The starting design is a nanobody set against a tail assembly chaperone. Its CDR3 runs alongside a target strand, backbone to backbone, while CDR1, CDR2 and part of the framework cover a helical face.

Target sequence: MGAAEFKLTAPIKRGEDTIEVLELREPTAKDIKVLGFPITGEKRVDAAVVYDYIERLAAIPPSTVDQISASDFIGLMALVLGFFGGAPE

Starting nanobody: EVQLVESGGGLVQAGGSLRLSCAASGSLAGVLFVGWYRQAPGKQRVVVASITNSGRLLYSNSVKGRFTISRDNAKNTVYLQMNSLKPEDTAVYYCWLLDSDLLQYWGQGTQVTVSS

Predicted structure:
Amino acid sequence: MGAAEFKLTAPIKRGEDTIEVLELREPTAKDIKVLGFPITGEKRVDAAVVYDYIERLAAIPPSTVDQISASDFIGLMALVLGFFGGAPE
Amino acid sequence: EVQLVESGGGLVQAGGSLRLSCAASGSLAGVLFVGWYRQAPGKQRVVVASITNSGRLLYSNSVKGRFTISRDNAKNTVYLQMNSLKPEDTAVYYCWLLDSDLLQYWGQGTQVTVSS
Repeated sequence: MGAAEFKLTAPIKRGEDTIEVLELREPTAKDIKVLGFPITGEKRVDAAVVYDYIERLAAIPPSTVDQISASDFIGLMALVLGFFGGAPE
Repeated sequence: EVQLVESGGGLVQAGGSLRLSCAASGSLAGVLFVGWYRQAPGKQRVVVASITNSGRLLYSNSVKGRFTISRDNAKNTVYLQMNSLKPEDTAVYYCWLLDSDLLQYWGQGTQVTVSS
């Protein structure tokens, strides 16, 4: 798995486990089929779609994703968008 | 609306260094993150490095330990220091940011060519 690692500044919990690092796998065509692209229109990023990618690519449930701090979420947004290249005009 | 202008690209021998600059036309205050992508000939654009509004640094595995992203808010400028350059680093490097309204902005790109 060509995963990207993301160290959380505010650790989160999944059950009894403390998670300090998220490992996000690269998205596949199936992920895109299920979730769509996180970019709507030409420029706008859909944070809810980014949330869904974090859940799916890091294989953590929504109750765990909900715990991610805002500043860590912004960093994860940058990481998730990094998988999707972009095509500026 | 923000315009981004890259500079500092050029031809360099393997093992060498370059420093890229990205000048923003508006304030970088309030943007969520800013960073660099690159596009090698015939390939899709891929992320290189990002710096978030909280100062978090993100690097792709291929550049960790060799590249350093930084920003100078007084100059509204983002930098990419590229050391230990390899032929595989040859690409057009694009500056990129996401503003607080979740809108992306891209620069025109600067060519980096690493010869063996």

Numbering is sequential along each chain, not an antibody scheme. Binder L102 and Q104 hydrogen-bond to the backbone of target V45 and K43, and binder F33 rests on target M77, A78 and L81. All structures and binding outcomes here are computed predictions, not measurements. Each candidate edits the parent, the best design so far, and is compared with it.

Q: Binder S50 grazes target A78, and binder N53 grazes target I74. Is S50->N/N53->L expected to enhance or reduce affinity?

A: It is expected to reduce it, so the parent stays. Binder N50 still only brushes target A78, and binder L53 finds no steady partner. Contacts lost elsewhere, including binder L58 on target F6, may explain the decline.

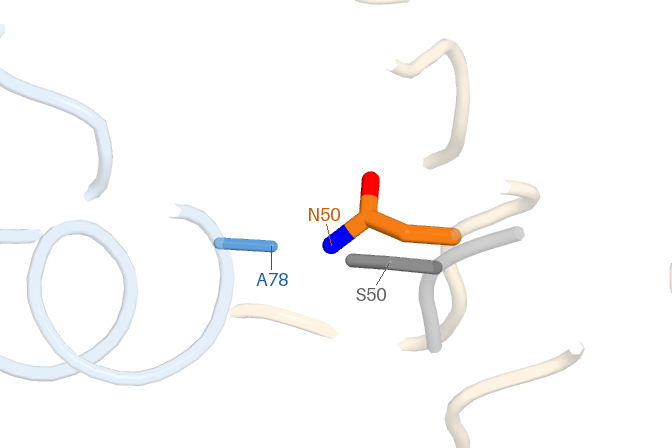
S50->N beside target A78, with the old side chain gray, the new one orange and target residues blue. Throughout, dashed lines are the polar contacts of just the one model drawn; some don't hold up in repeat predictions, and the text doesn't count them.

Q: Binder Q104 bonds to the target K43 backbone and touches target V45, while binder Y105 skims target K43. True or false: Q104->L/Y105->W changes predicted binding very little.

A: False; predicted binding improves greatly, and this candidate becomes the parent. Binder L104 keeps the backbone bond and nestles against target I39, K43 and V45, while binder W105 lies on target K43. Nonpolar surface probably suits this patch, lysine's hydrocarbon stem included, though neither edit can be credited alone.

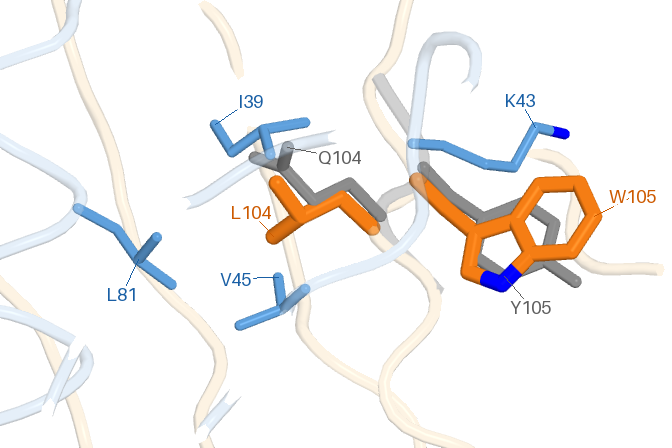
Q104->L/Y105->W with target I39, K43, V45 and L81.

Q: Binder F33 covers target A78 and L81, and binder L103 leans on target K43 and R44. How does F33->N/L103->Y affect the modelled bound state?

A: The modelled complex is strongly destabilised, and the parent stands. Binder N33 bonds to the target I74 backbone, and binder Y103 touches only target R44. A hydrogen bond may be poor payment for uncovering a hydrophobic helix face.

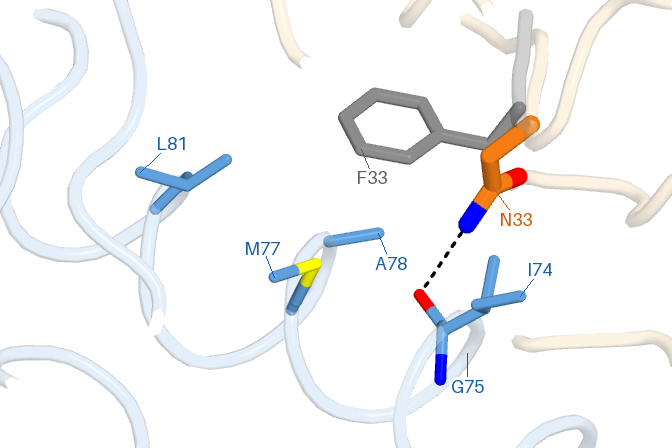
F33->N with target I74, M77, A78 and L81.

Q: Binder S50 brushes target A78, and binder L104 sits against target I39, K43 and V45. Should we expect S50->P/L104->F to raise or lower affinity?

A: Expect it to fall sharply; neither edit is kept. Binder P50 meets target A78, and binder F104 trades side-chain contact with target K43 for L81 and G85. The contacts do not explain the fall, though proline could strain the binder's strand or the ring could fit awkwardly.

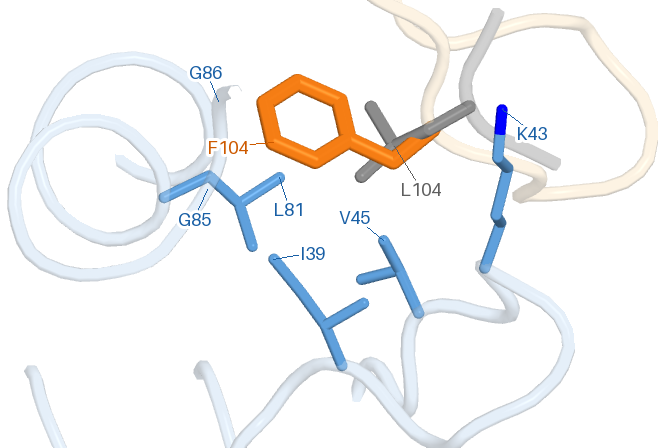
L104->F with target I39, V45, L81 and G85.

Q: Binder L98 and L104 both touch target V45, and the latter also meets target I39 and K43. True or false: L98->W/L104->D makes little difference to predicted binding.

A: False; predicted binding deteriorates badly, and the parent remains. No reliable pose emerges, so new contacts cannot be read. Bulk and a negative charge beside a nonpolar patch are both plausible causes.

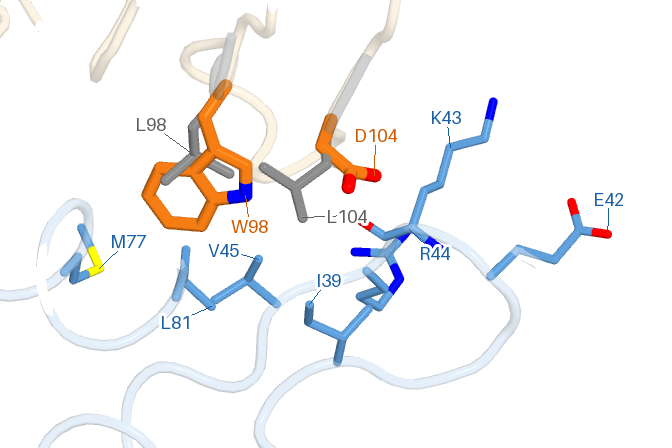
L98->W/L104->D laid onto the parent's pose, with target I39, K43 and V45.

Q: Binder R56 lies on target F6 and T9, bonds to the target K7 backbone and forms a salt bridge with target D72. What does R56->I do to the modelled bound state?

A: The modelled complex is stabilised, giving a new parent. Binder I56 keeps the packing on target F6 and T9 without either polar link, and binder W96 gains target G86. Perhaps those links barely repay the cost of stripping water from arginine, whereas isoleucine packs cheaply.

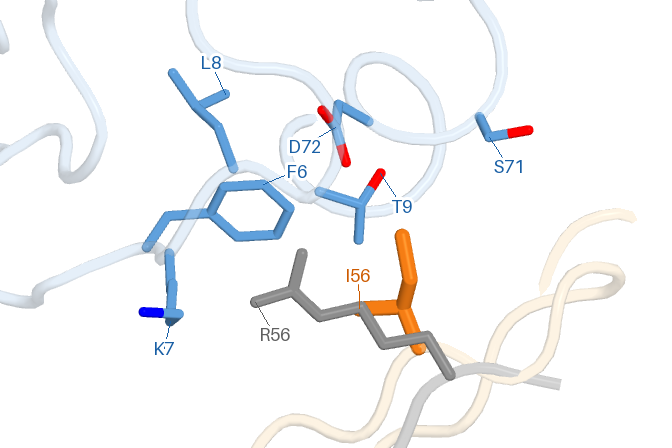
R56->I with target F6, K7, T9 and D72.

Q: Binder T52 rests on target I74, which binder N53 just reaches. Is T52->K/N53->Q predicted to strengthen or weaken binding?

A: It is predicted to weaken it greatly and is dropped. Binder K52 leaves target I74 to bond with target S71, binder Q53 has no steady contact, and binder I56 loses target F6. Long polar side chains seem to unsettle CDR2's close packing.

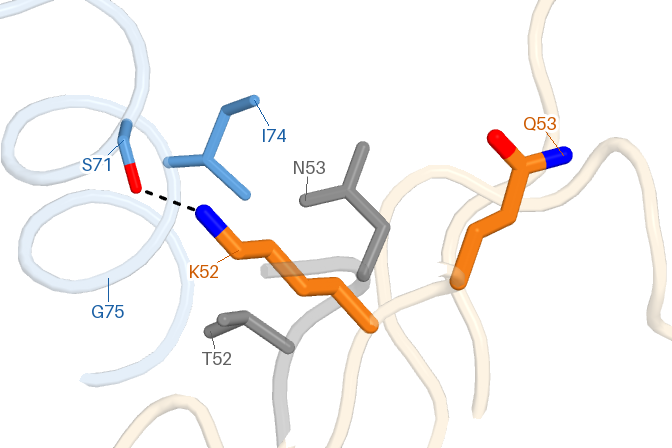
T52->K/N53->Q with target S71, I74 and G75.

Q: Binder L103 lies across target K43 and R44. True or false: L103->Y alone changes predicted binding very little.

A: True, and the parent is retained. Binder Y103 keeps contact with target R44 but not K43. This tolerance suggests that F33->N caused most of the earlier paired loss, although the parent has since changed.

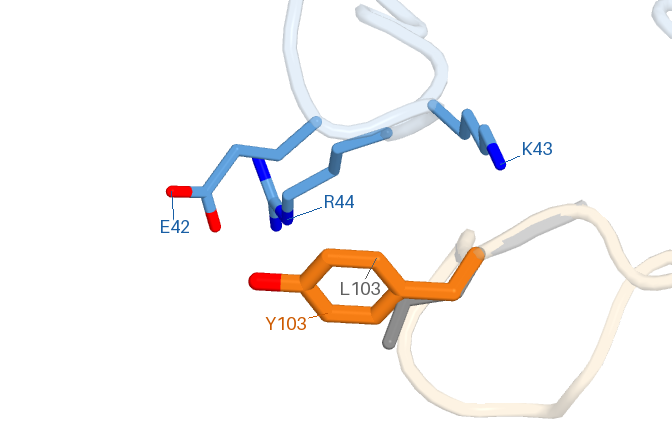
L103->Y with target E42, K43 and R44.

Q: Binder I56 touches target F6 and T9, and binder L103 touches target K43 and R44. How does the modelled complex respond to I56->R/L103->R?

A: It is destabilised in the model, so the parent holds. Binder R56 regains its polar links, while binder R103 pairs with target E42 but sits near the like-charged target R44. Undoing a favorable edit probably costs something, and repulsion may add to it.

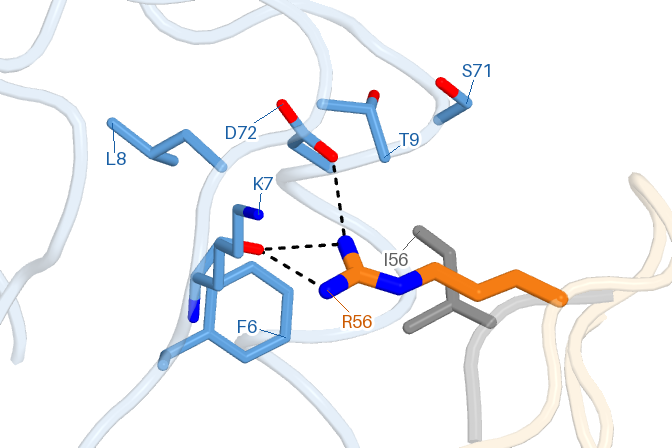
I56->R with target F6, K7, T9 and D72.

Q: Binder L98 touches target V45, and binder L102 bonds to that residue's backbone. Is L98->F/L102->I expected to enhance or reduce affinity?

A: A large reduction is expected, and both edits are discarded. Binder F98 adds target M77, and binder I102 keeps its bond while packing on target V45. These contacts do not account for the loss, although crowding is possible.

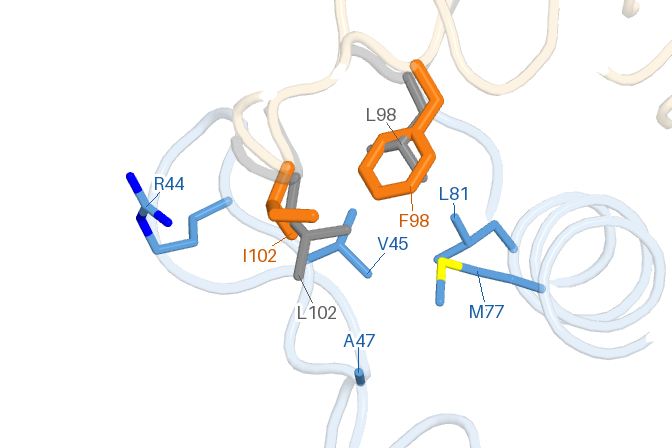
L98->F/L102->I with target V45, M77 and L81.

Q: Binder V34 has no steady target contact, while binder L104 meets target I39, K43 and V45. True or false: V34->A/L104->I leaves predicted binding much the same.

A: False; predicted binding improves, and both edits enter the parent. Binder I104 keeps the backbone bond and now packs on target I39, V45, A87 and P88. Its branching may help gather the target's terminal loop. Binder A34 stays off the target but could contribute indirectly, since binder F33 next door regains target M77.

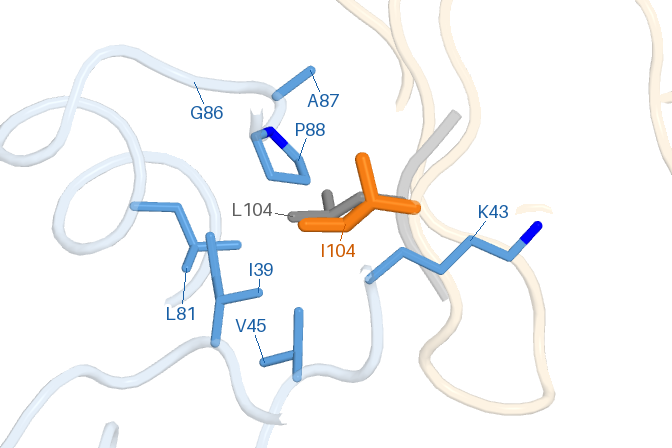
L104->I with target I39, V45, A87 and P88.

Q: Binder N53 skims target I74, and binder L58 rests on target F6. What is the impact of N53->T/L58->I on the modelled bound state?

A: The modelled state is less stable, so the parent stays. Binder T53 has no steady partner, and binder I58 adds target G75 to F6. Binder W96 and I104 both lose target A87, suggesting that a local gain comes at a distant cost.

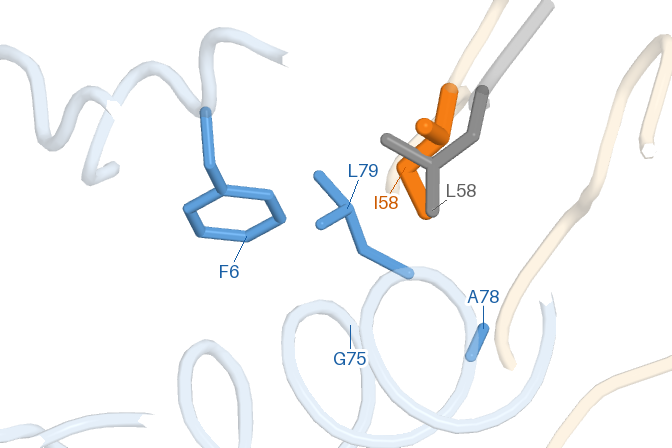
L58->I with target F6, G75, A78 and L79.

Q: Binder D101 hydrogen-bonds through its backbone to target R44, and binder L103 covers target K43 and R44. Is D101->N/L103->P expected to raise or lower affinity?

A: It is expected to lower it and is not kept. Binder N101 preserves the bond, but binder P103 hardly reaches either residue. Lost packing, proline's rigidity or removing an acid near these basic residues could each contribute.

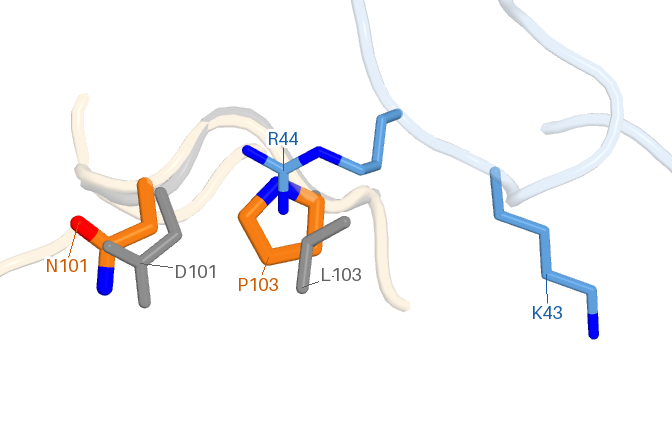
D101->N/L103->P with target K43 and R44.

Q: Binder L102 bonds to the target V45 backbone, and binder I104 contacts target I39, V45, A87 and P88. True or false: L102->W/I104->Y barely alters predicted binding.

A: False; predicted binding is far poorer, and the parent stands. Both backbone bonds survive, and binder W102 reaches target A47 and M77, but binder Y104 loses target V45 and P88. The ring may be too large for isoleucine's niche.

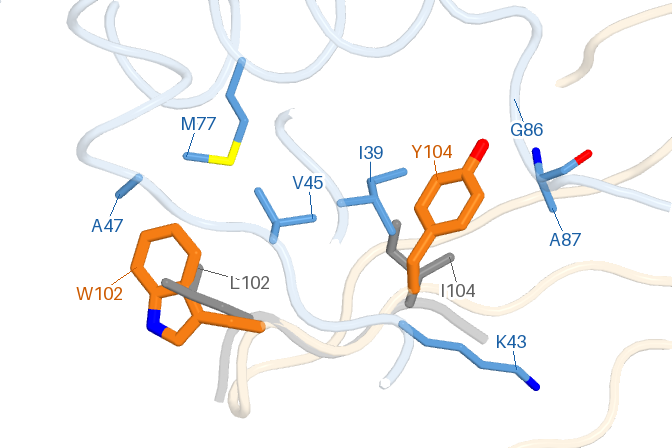
L102->W/I104->Y with target I39, V45, A47, M77 and A87.

Q: Binder T52 touches target I74, and binder I104 sits between target I39, V45 and the terminal loop. How does T52->Q/I104->W affect the modelled bound state?

A: The modelled complex is greatly destabilised, so neither edit stays. Binder Q52 keeps target I74 and bonds to the target S71 backbone, while binder W104 swaps the old packing for target L81. The pose shifts and framework contacts with target G82 and A87 disappear, plausibly to accommodate the bulk.

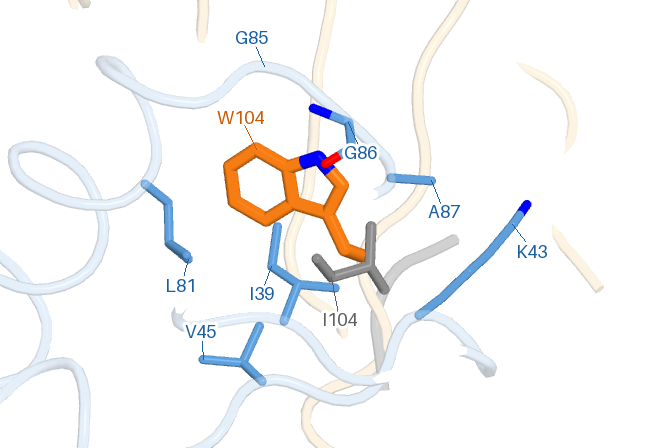
I104->W with target I39, V45, L81 and A87.

Q: Binder I56 rests on target F6 and T9, and binder I104 reaches from target I39 and V45 to A87 and P88. Is I56->Q/I104->L predicted to strengthen or weaken binding?

A: It is predicted to weaken it, and the parent remains. Binder Q56 bonds to the target K7 backbone but loses target T9, while binder L104 trades target A87 and P88 for K43. Both positions appear to prefer isoleucine, though their shares cannot be separated.

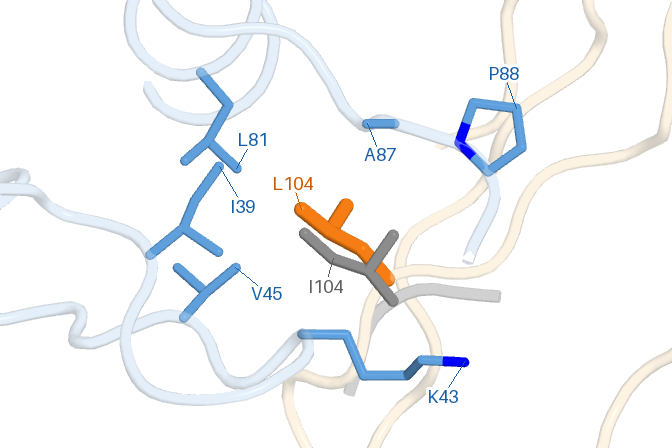
I104->L with target I39, K43, V45, A87 and P88.

Q: Binder D101 has a backbone bond to target R44, and binder I104 packs on target I39, V45, A87 and P88. True or false: D101->E/I104->Y has little effect on predicted binding.

A: False; predicted binding deteriorates sharply, and the candidate is set aside. Binder E101 keeps the bond, while binder Y104 again loses target V45 and P88. The same loss with a different partner edit points toward the tyrosine.

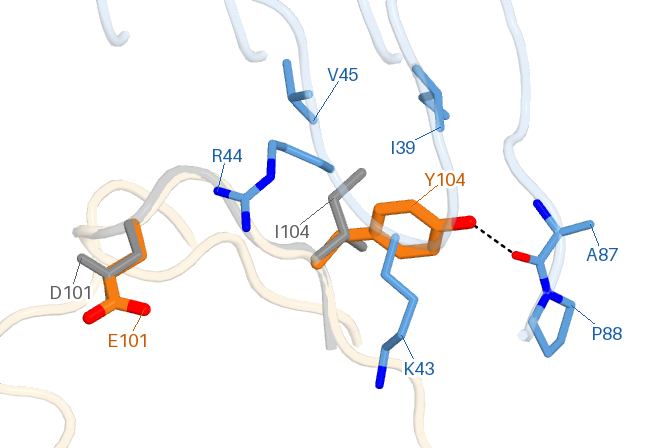
D101->E/I104->Y with target R44, V45, A87 and P88.

Q: Binder N53 grazes target I74, and binder L102 pairs with the target V45 backbone. What does N53->Y/L102->M do to the modelled bound state?

A: Its modelled stability is essentially unaltered, so the parent is kept. Binder Y53 packs on target S71 and I74, and binder M102 keeps its bond while touching target V45, A47 and M77. Here, extra contacts bring no evident gain.

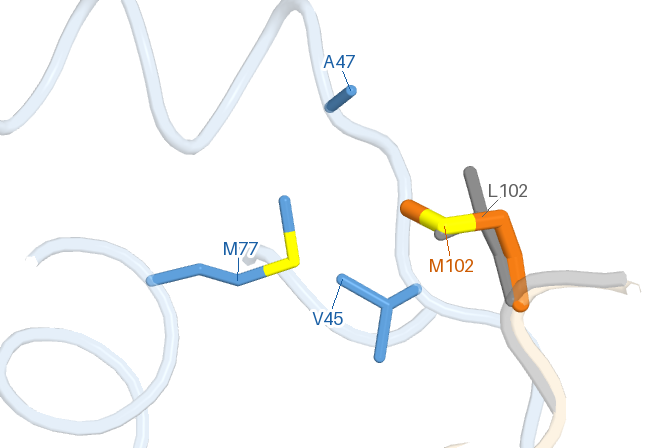
N53->Y/L102->M with target V45, A47 and M77.

The best design overall carries V34->A/R56->I/Q104->I/Y105->W. It has a confidently modelled interface and is predicted to bind far better than the start.

Final nanobody: EVQLVESGGGLVQAGGSLRLSCAASGSLAGVLFAGWYRQAPGKQRVVVASITNSGILLYSNSVKGRFTISRDNAKNTVYLQMNSLKPEDTAVYYCWLLDSDLLIWWGQGTQVTVSS

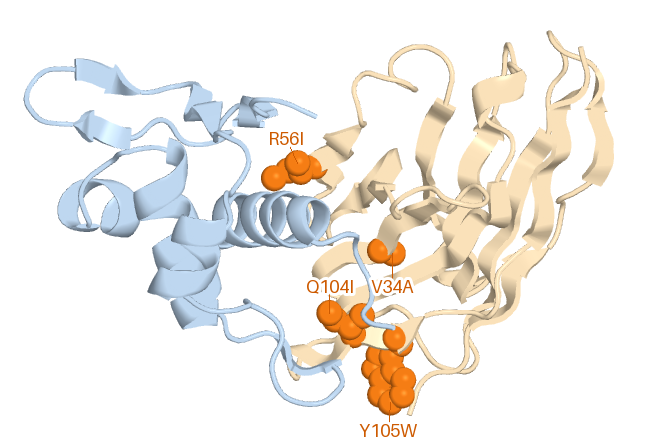
The whole final complex, with the target pale blue, the binder pale orange and side chains that differ from the start as orange spheres.

For this target, the predictions favor a CDR3 whose positions 102 and 104 pair with the backbone of target V45 and K43. Binder 104 does best with a branched aliphatic side chain, ideally isoleucine, linking target I39 and V45 to A87 and P88. Binder W105 lies alongside on target K43, with leucine at binder 98 on target V45 and leucine or tyrosine at binder 103 on target R44.

Across the rest of the interface, they favor aromatic binder F33 and W96 over target L81, compact binder T52 on target I74, and nonpolar binder I56 and L58 on target F6. They argue against rings or an acid at binder 104, rings at 98, long polar side chains at 52 and 56, and proline at 50 or 103, though most of that evidence comes from paired edits. Above all, they favor snug nonpolar packing over added bulk or extra polar links.